# Tuning an antibody against ribosomal protein uL24

The starting design is an antibody Fv modelled against bacterial large ribosomal subunit protein uL24, possibly just one domain of it. Nothing here is measured: all structures and outcomes are predicted.

Target: MELRTGDRVKVVSGKDRGKESRVAHVYPGKNKVIVEGVATAKRHTKPRGQTMQGGIVDKDMPIDASNVMIVCPSCGPTRIGHQFDMDGRKRRVCVRCGGDL

Starting design: VH: DVQLQESGPSLVKPSQTLSLTCSVTGDSVRFGGWSWIRKFPGNRLEYMGYVNYKGDAYYNPSLKSRISITRDTSKNQYYLDLNSVTTEDTATYYCANVGLDYWGQGTLVTVSA VL: DIVLTQSPATLSVTPGNSVSLSCRASQSVDEYVHWYQQKSHESPRLLIKYASELESGIPSRFSGSGSGTDFTLSINSVETEDFGMYFCQQATNGLPTFGGGTKLEIK

In silico complex, binder last:
Amino acid sequence: MELRTGDRVKVVSGKDRGKESRVAHVYPGKNKVIVEGVATAKRHTKPRGQTMQGGIVDKDMPIDASNVMIVCPSCGPTRIGHQFDMDGRKRRVCVRCGGDL
Amino acid sequence: DVQLQESGPSLVKPSQTLSLTCSVTGDSVRFGGWSWIRKFPGNRLEYMGYVNYKGDAYYNPSLKSRISITRDTSKNQYYLDLNSVTTEDTATYYCANVGLDYWGQGTLVTVSA
Amino acid sequence: DIVLTQSPATLSVTPGNSVSLSCRASQSVDEYVHWYQQKSHESPRLLIKYASELESGIPSRFSGSGSGTDFTLSINSVETEDFGMYFCQQATNGLPTFGGGTKLEIK
């Protein structure tokens, strides 16, 4: 999984295609992400106690990471490339301009 | 922290080549991408181009026949060459990373006979 | 080429008042507009990313809005250190381009 929490992404497939937001959560082993305001499902909550009414709440559901592209500050939606720094650590870079992602 | 500093001549004669150096500290020019921007006397900014981590350069179409952006990874520097300058190339020249969040201080280059 | 048109060219304001600066794109750039401040004899400073995201360390009196072709930088209660040039910049495809700038000056 190359995406990280906080990445700005654009949804490139599915019903939310064209939406842009931030990655709220990453599921590396499942190759899924939660993107804020994307794949929102309405859930009915049960009433609890005398003062709580049940209601409808929105939950953002996991989507496949392949359904989004990371957004480069310089290039817009792009693919993730890699470079290794002097310490041998892997850096995520925009494949187009080389800028940090 | 990344720091960039421009160096080169402050005066260039028409028809000559303007050559500038950007010295980078806090990161290696082998990584990322590195750009040149200029500001004209009327406060207009023009993005000139960049060189990426593969050494490939991409140029503003208005300059493509006159501009070269290169790098020397052993010196941790990258360069601007602008050929056949005229007085209209008088500007403050900045180096910056491609994310445009780290800028040099800028260097004024005057093109005058 | 995507042309960014900033208006007004000059905006005179008394400190303490609020202002809005306009940036219009010749075609849709989605939210890929960044805003920069440049004071006299200084390098440009990034203020706002992606039309509305405040850069770390920038005072909260700055805000941005817009998408598509119309973008606004707002400064609530202008302070004396805010005077200078403001540029919008697009980052959708090809090379970045800048707007012509708005000069914010004291009234």

Numbering runs sequentially along each chain, following no antibody scheme. The heavy chain covers the target's Gln83 to Met86, Arg91 and Arg96 to Gly98. The light chain lies across target Val71 to Pro77 and meets a charged patch of Arg8, Lys10, Glu20 and Arg22.

## 1. Heavy glycine 99 to serine

This CDR-H3 glycine only grazes target Ser74. How does serine change affinity?

Result: It probably leaves it unchanged. Serine also brushes target Gly99 but forms no firm contact, so glycine stays.

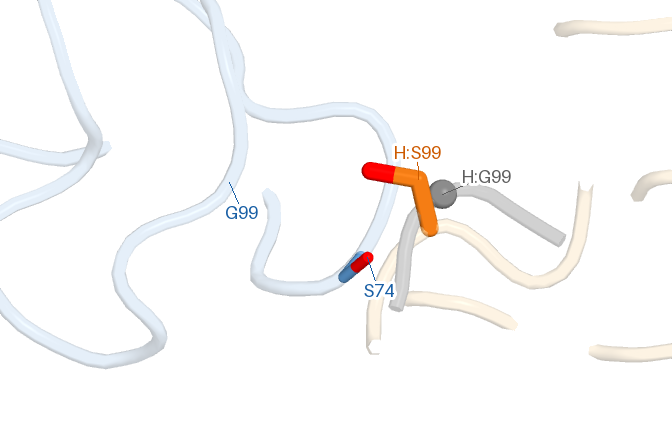
Heavy glycine 99 to serine near target Ser74 and Gly99, with the old side chain gray, the new one orange and target residues blue. These views use one predicted model apiece and draw its polar contacts as dashes; the text counts only contacts that most of the models share.

## 2. Light alanine 91 to tryptophan

In CDR-L3, Ala91 rests against target Ser74 and shares a backbone hydrogen bond with Gly76. Does tryptophan tend to improve or spoil binding?

Result: It is predicted to spoil it badly, and no reliable pose emerges. With the backbones so close, there is probably no room for a double ring.

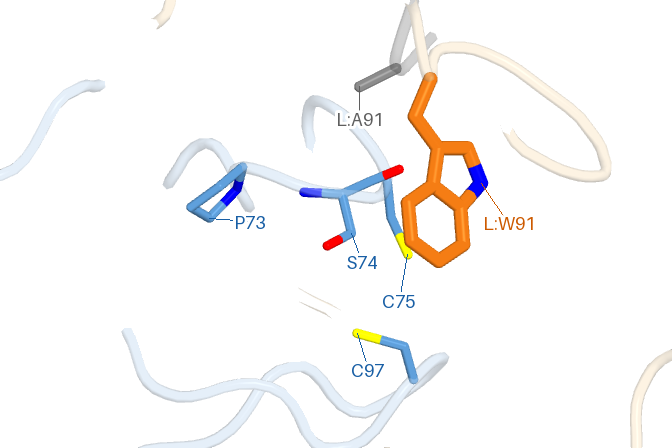
Light alanine 91 to tryptophan, overlaid on the earlier pose beside target Pro73 to Cys75 and Cys97.

## 3. Light asparagine 93 to glutamine

Asn93, also in CDR-L3, skims target Cys75 and Arg96. We want a binder at least as good as the best design so far. Does glutamine clear that bar?

Result: No, it is predicted to fall short, and its placement is uncertain. Such faint original contacts do not explain the loss.

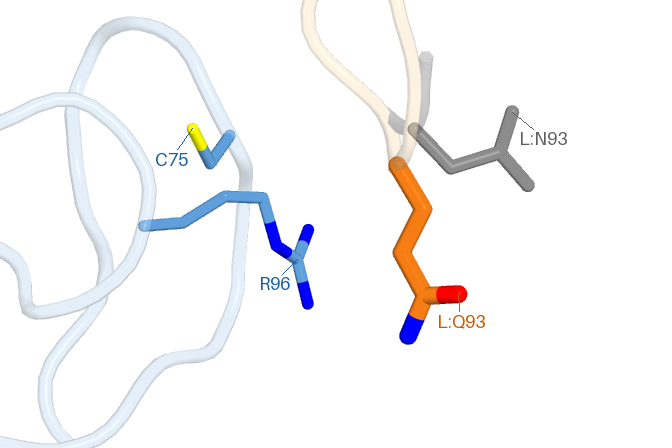
Light asparagine 93 to glutamine near target Cys75 and Arg96.

## 4. Light aspartate 30 to glycine

Asp30 in CDR-L1 forms a salt bridge with target Lys10 but sits near the like-charged Glu20. What does glycine do to affinity?

Result: Probably little. The bridge and the repulsion both vanish, and light Glu31 pairs with target Arg8. These changes may cancel, and aspartate stays.

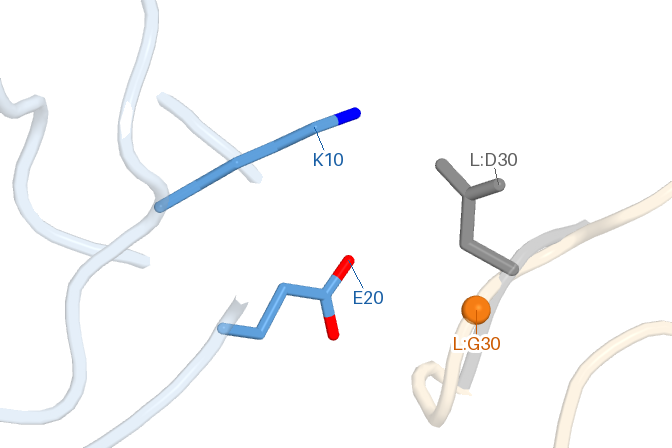
Light aspartate 30 to glycine near target Lys10 and Glu20.

## 5. Heavy tyrosine 50 to alanine

This CDR-H2 ring lies against target Cys97. Does alanine help or harm binding?

Result: Neither, by prediction. Alanine makes no lasting contact, but light Gly94 gains a backbone hydrogen bond with target Ser74, and light Asp30 no longer crowds Glu20. These shifts may compensate; tyrosine stays.

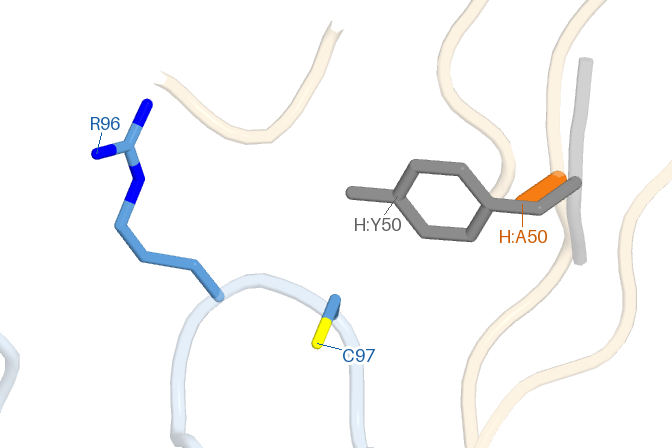
Heavy tyrosine 50 to alanine near target Arg96 and Cys97.

## 6. Heavy lysine 54 to methionine

Lys54 in CDR-H2 hardly reaches target Val95. Does the methionine variant measure up to the best design so far?

Result: No, predicted binding is weaker, with no dependable pose. The contacts offer no explanation.

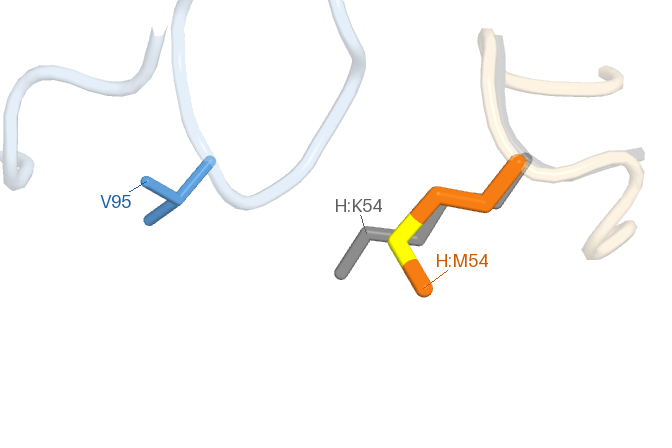
Heavy lysine 54 to methionine near target Val95.

## 7. Light glutamate 31 to serine

Glu31 in CDR-L1 sits close to target Glu20, another acid. How does serine change affinity?

Result: It probably raises it, and the mutation is carried forward. Serine hydrogen-bonds to target Arg8 and Glu20. A neutral hydroxyl can both donate and accept, which likely turns a repulsion into an attraction.

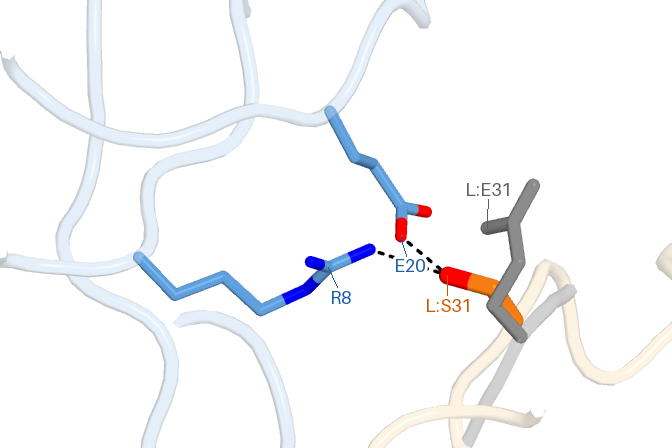
Light glutamate 31 to serine near target Arg8 and Glu20.

## 8. Light serine 31 to threonine

Ser31 now links target Arg8 and Glu20. Does threonine tend to improve or spoil binding?

Result: In the model it seems to do neither. Both hydrogen bonds persist, suggesting that the hydroxyl matters and the extra methyl does not. Serine stays.

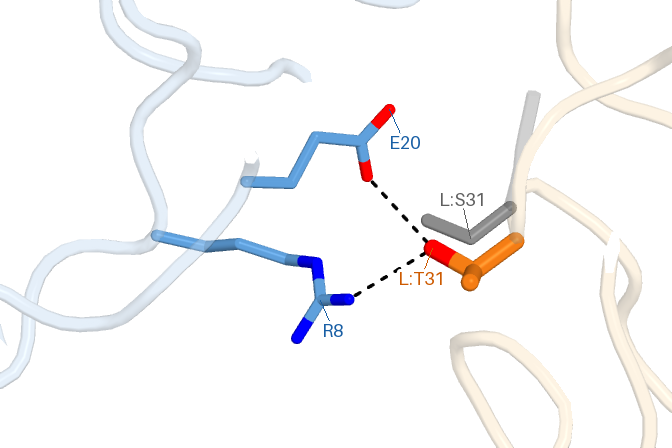
Light serine 31 to threonine near target Arg8 and Glu20.

## 9. Light tyrosine 50 to glutamate

This CDR-L2 tyrosine nestles against target Arg8, Val71 and Pro73. Is the glutamate variant at least as good as the best design so far?

Result: No, it is predicted to fall far short, without a trustworthy pose. Despite the nearby arginine, a charge may be costly against the nonpolar valine and proline.

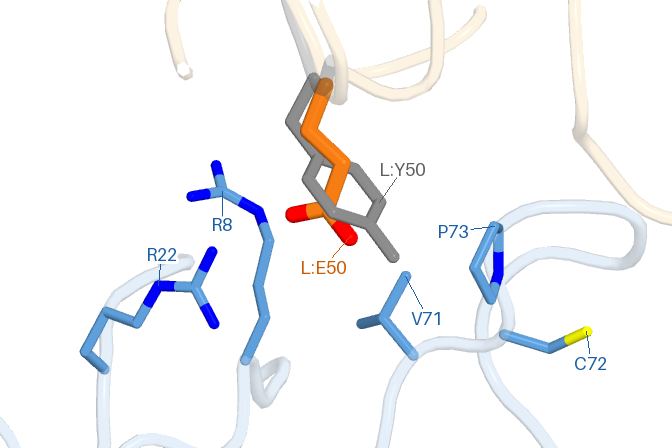
Light tyrosine 50 to glutamate, overlaid on the earlier pose beside target Arg8, Arg22, Val71 and Pro73.

## 10. Light tyrosine 50 to histidine

The same tyrosine, spanning target Arg8, Val71 and Pro73, becomes a smaller, more polar ring. What happens to affinity?

Result: It probably drops sharply, and again no convincing pose appears. A ring alone is apparently not enough, though the cause is unclear.

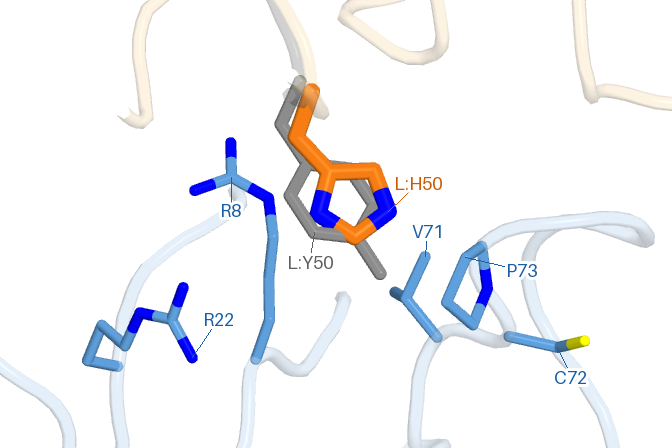
Light tyrosine 50 to histidine, overlaid on the earlier pose beside target Arg8, Arg22, Val71 and Pro73.

## 11. Heavy tyrosine 50 to serine

Back on the heavy chain, Tyr50 still leans on target Cys97. Does serine help or harm binding?

Result: Neither, by prediction. The contact disappears, while the backbone of light Asn93 gains a hydrogen bond to target Arg96. As in step 5, the ring looks dispensable, though it stays.

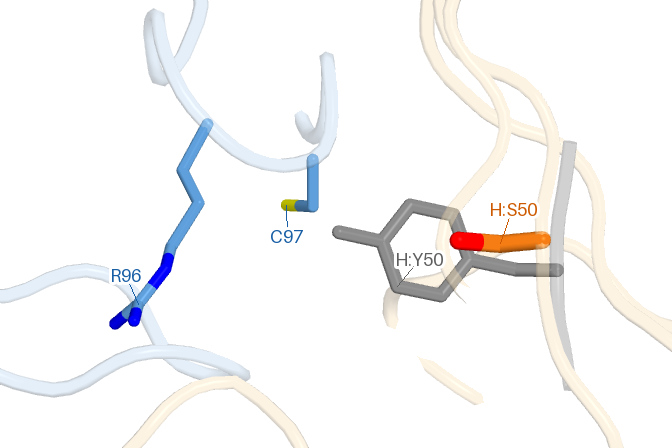
Heavy tyrosine 50 to serine near target Arg96 and Cys97.

## 12. Heavy tyrosine 53 to asparagine

Tyr53 in CDR-H2 presses against target Gln83, Val93 and Gly98. Does asparagine clear the bar set by the best design so far?

Result: Yes, it is predicted to surpass it, and the mutation is kept. Asparagine hydrogen-bonds to Gln83 and still touches Gly98. Heavy Gly32 switches its backbone hydrogen bond from target Gln83 to the Gly98 backbone, so the smaller side chain may let the loops settle better.

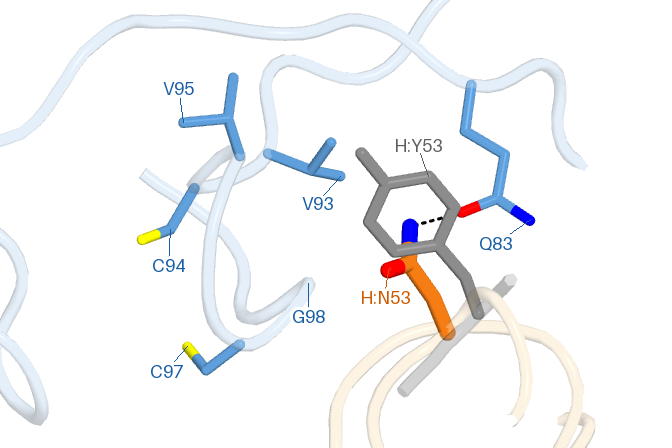
Heavy tyrosine 53 to asparagine near target Gln83, Val93 and Gly98.

## 13. Light asparagine 93 to tyrosine

Light Asn93 has only glancing contact with target Cys75 and Arg96. How does tyrosine change affinity?

Result: It probably lowers it. The ring adds just a brush with target Pro77. Since glutamine also loses, this position may prefer a short side chain.

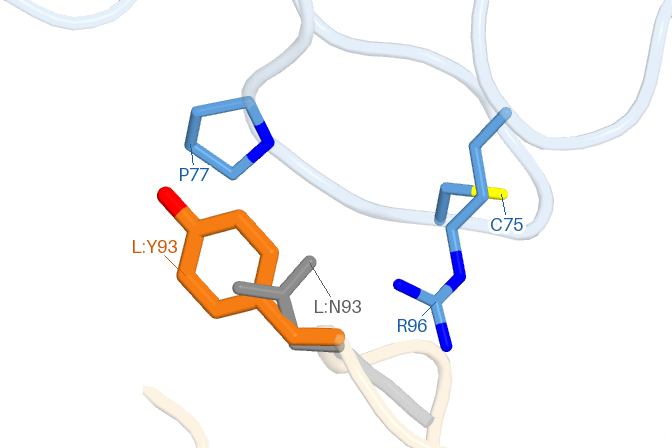
Light asparagine 93 to tyrosine near target Cys75, Pro77 and Arg96.

## 14. Heavy glycine 32 to alanine

Gly32 in CDR-H1 bonds backbone to backbone with target Gly98. Does alanine tend to improve or spoil binding?

Result: It is predicted to spoil it. That bond goes, along with heavy Arg30's backbone bond to target Gln83 and heavy Phe31's packing against Arg91. The loop probably needs glycine's small size or unusual backbone freedom.

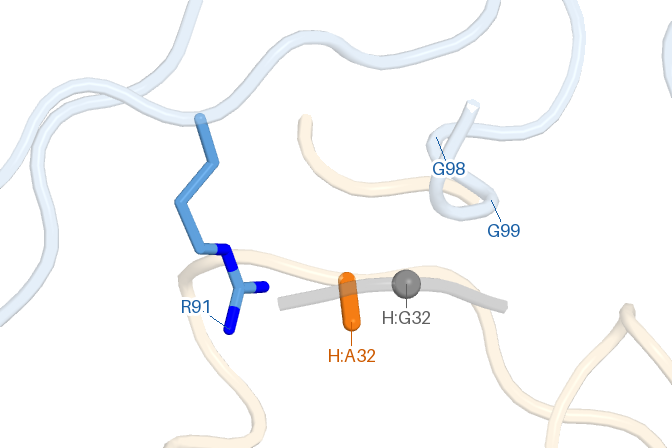
Heavy glycine 32 to alanine near target Arg91, Gly98 and Gly99.

## 15. Heavy glycine 99 to histidine

Heavy Gly99 still just skims target Ser74. Can histidine hold its own against the best design so far?

Result: Yes, it is predicted to do better, and the mutation is adopted. Histidine fits against target Pro73 and Gly99 and hydrogen-bonds to Ser74 and the Asp100 backbone. It likely spans a gap that serine is too short to fill.

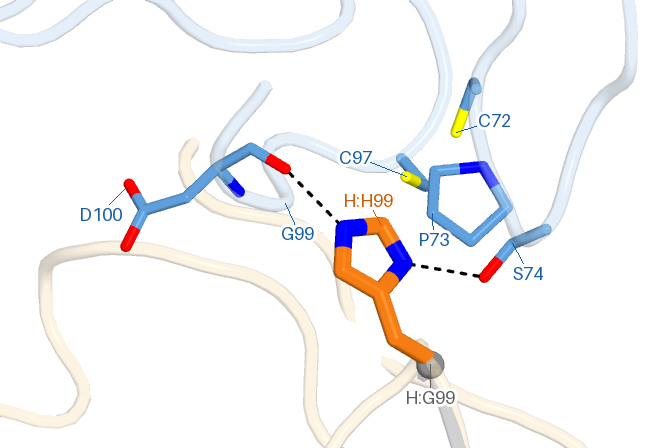
Heavy glycine 99 to histidine near target Pro73, Ser74, Gly99 and Asp100.

## 16. Heavy aspartate 27 to asparagine

Asp27 in CDR-H1 forms a salt bridge with target Arg91 but lies near Asp100. What does asparagine do to affinity?

Result: It probably leaves it unchanged. Only a faint touch on Arg91 remains, and the relieved repulsion may offset the lost bridge. Aspartate stays.

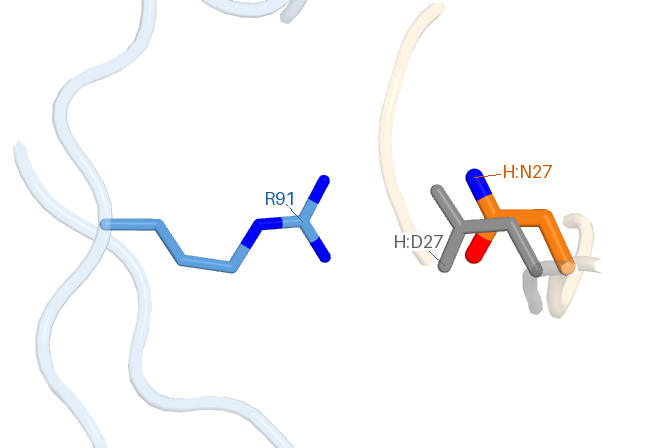
Heavy aspartate 27 to asparagine near target Arg91.

## 17. Light tyrosine 50 to glutamine

Light Tyr50 continues to cover target Arg8, Val71 and Pro73. Does glutamine help or harm binding?

Result: Neither, by prediction, although it packs against Arg8 alone. Being neutral may spare it glutamate's penalty, but the design has also changed since steps 9 and 10, which clouds the comparison. Tyrosine stays.

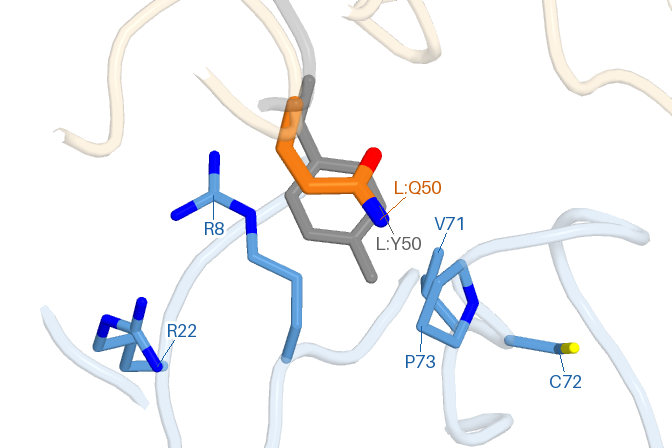
Light tyrosine 50 to glutamine near target Arg8, Arg22, Val71 and Pro73.

## 18. Light tyrosine 50 to phenylalanine

This mutation removes only the hydroxyl from the ring facing target Arg8, Val71 and Pro73. Is the variant at least as good as the best design so far?

Result: Yes, it is predicted to match it. All three contacts survive, so the hydroxyl seems unnecessary. With nothing gained, tyrosine stays.

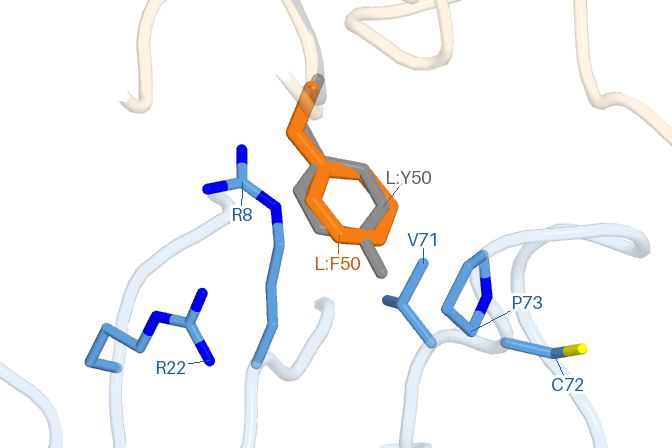
Light tyrosine 50 to phenylalanine near target Arg8, Arg22, Val71 and Pro73.

## The best design

The overall best, from step 15, combines light glutamate 31 to serine, heavy tyrosine 53 to asparagine and heavy glycine 99 to histidine. Its modelled interface is confident, and its predicted binding is far better than the starting design's.

Final design: VH: DVQLQESGPSLVKPSQTLSLTCSVTGDSVRFGGWSWIRKFPGNRLEYMGYVNNKGDAYYNPSLKSRISITRDTSKNQYYLDLNSVTTEDTATYYCANVHLDYWGQGTLVTVSA VL: DIVLTQSPATLSVTPGNSVSLSCRASQSVDSYVHWYQQKSHESPRLLIKYASELESGIPSRFSGSGSGTDFTLSINSVETEDFGMYFCQQATNGLPTFGGGTKLEIK

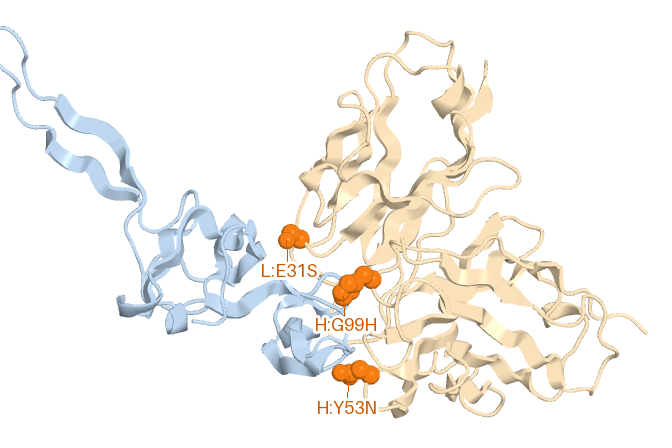
The whole final complex, with the target pale blue, the binder pale orange and side chains that differ from the start as orange spheres.

## What this target wants

The predictions favor neutral hydrogen-bonding side chains at three places: serine or threonine at light 31 facing target Glu20, asparagine at heavy 53 facing Gln83, and histidine at heavy 99 reaching Ser74 and the Asp100 backbone.

They also favor keeping light Ala91 and heavy Gly32 small where the backbones meet, and retaining light Asn93, which hydrogen-bonds to target Arg96 in the final model. At light 50, tyrosine or phenylalanine covers target Arg8, Val71 and Pro73, and glutamine is tolerated. Heavy Phe31 and light Tyr32 also pack broadly, though neither is varied.

Heavy Tyr50 appears replaceable, as do light Asp30 and heavy Asp27, whose salt bridges each come with a nearby target acid. The predictions argue against glutamate at light 31, glutamate or histidine at light 50, methionine at heavy 54, and added bulk at light 91, light 93 or heavy 32.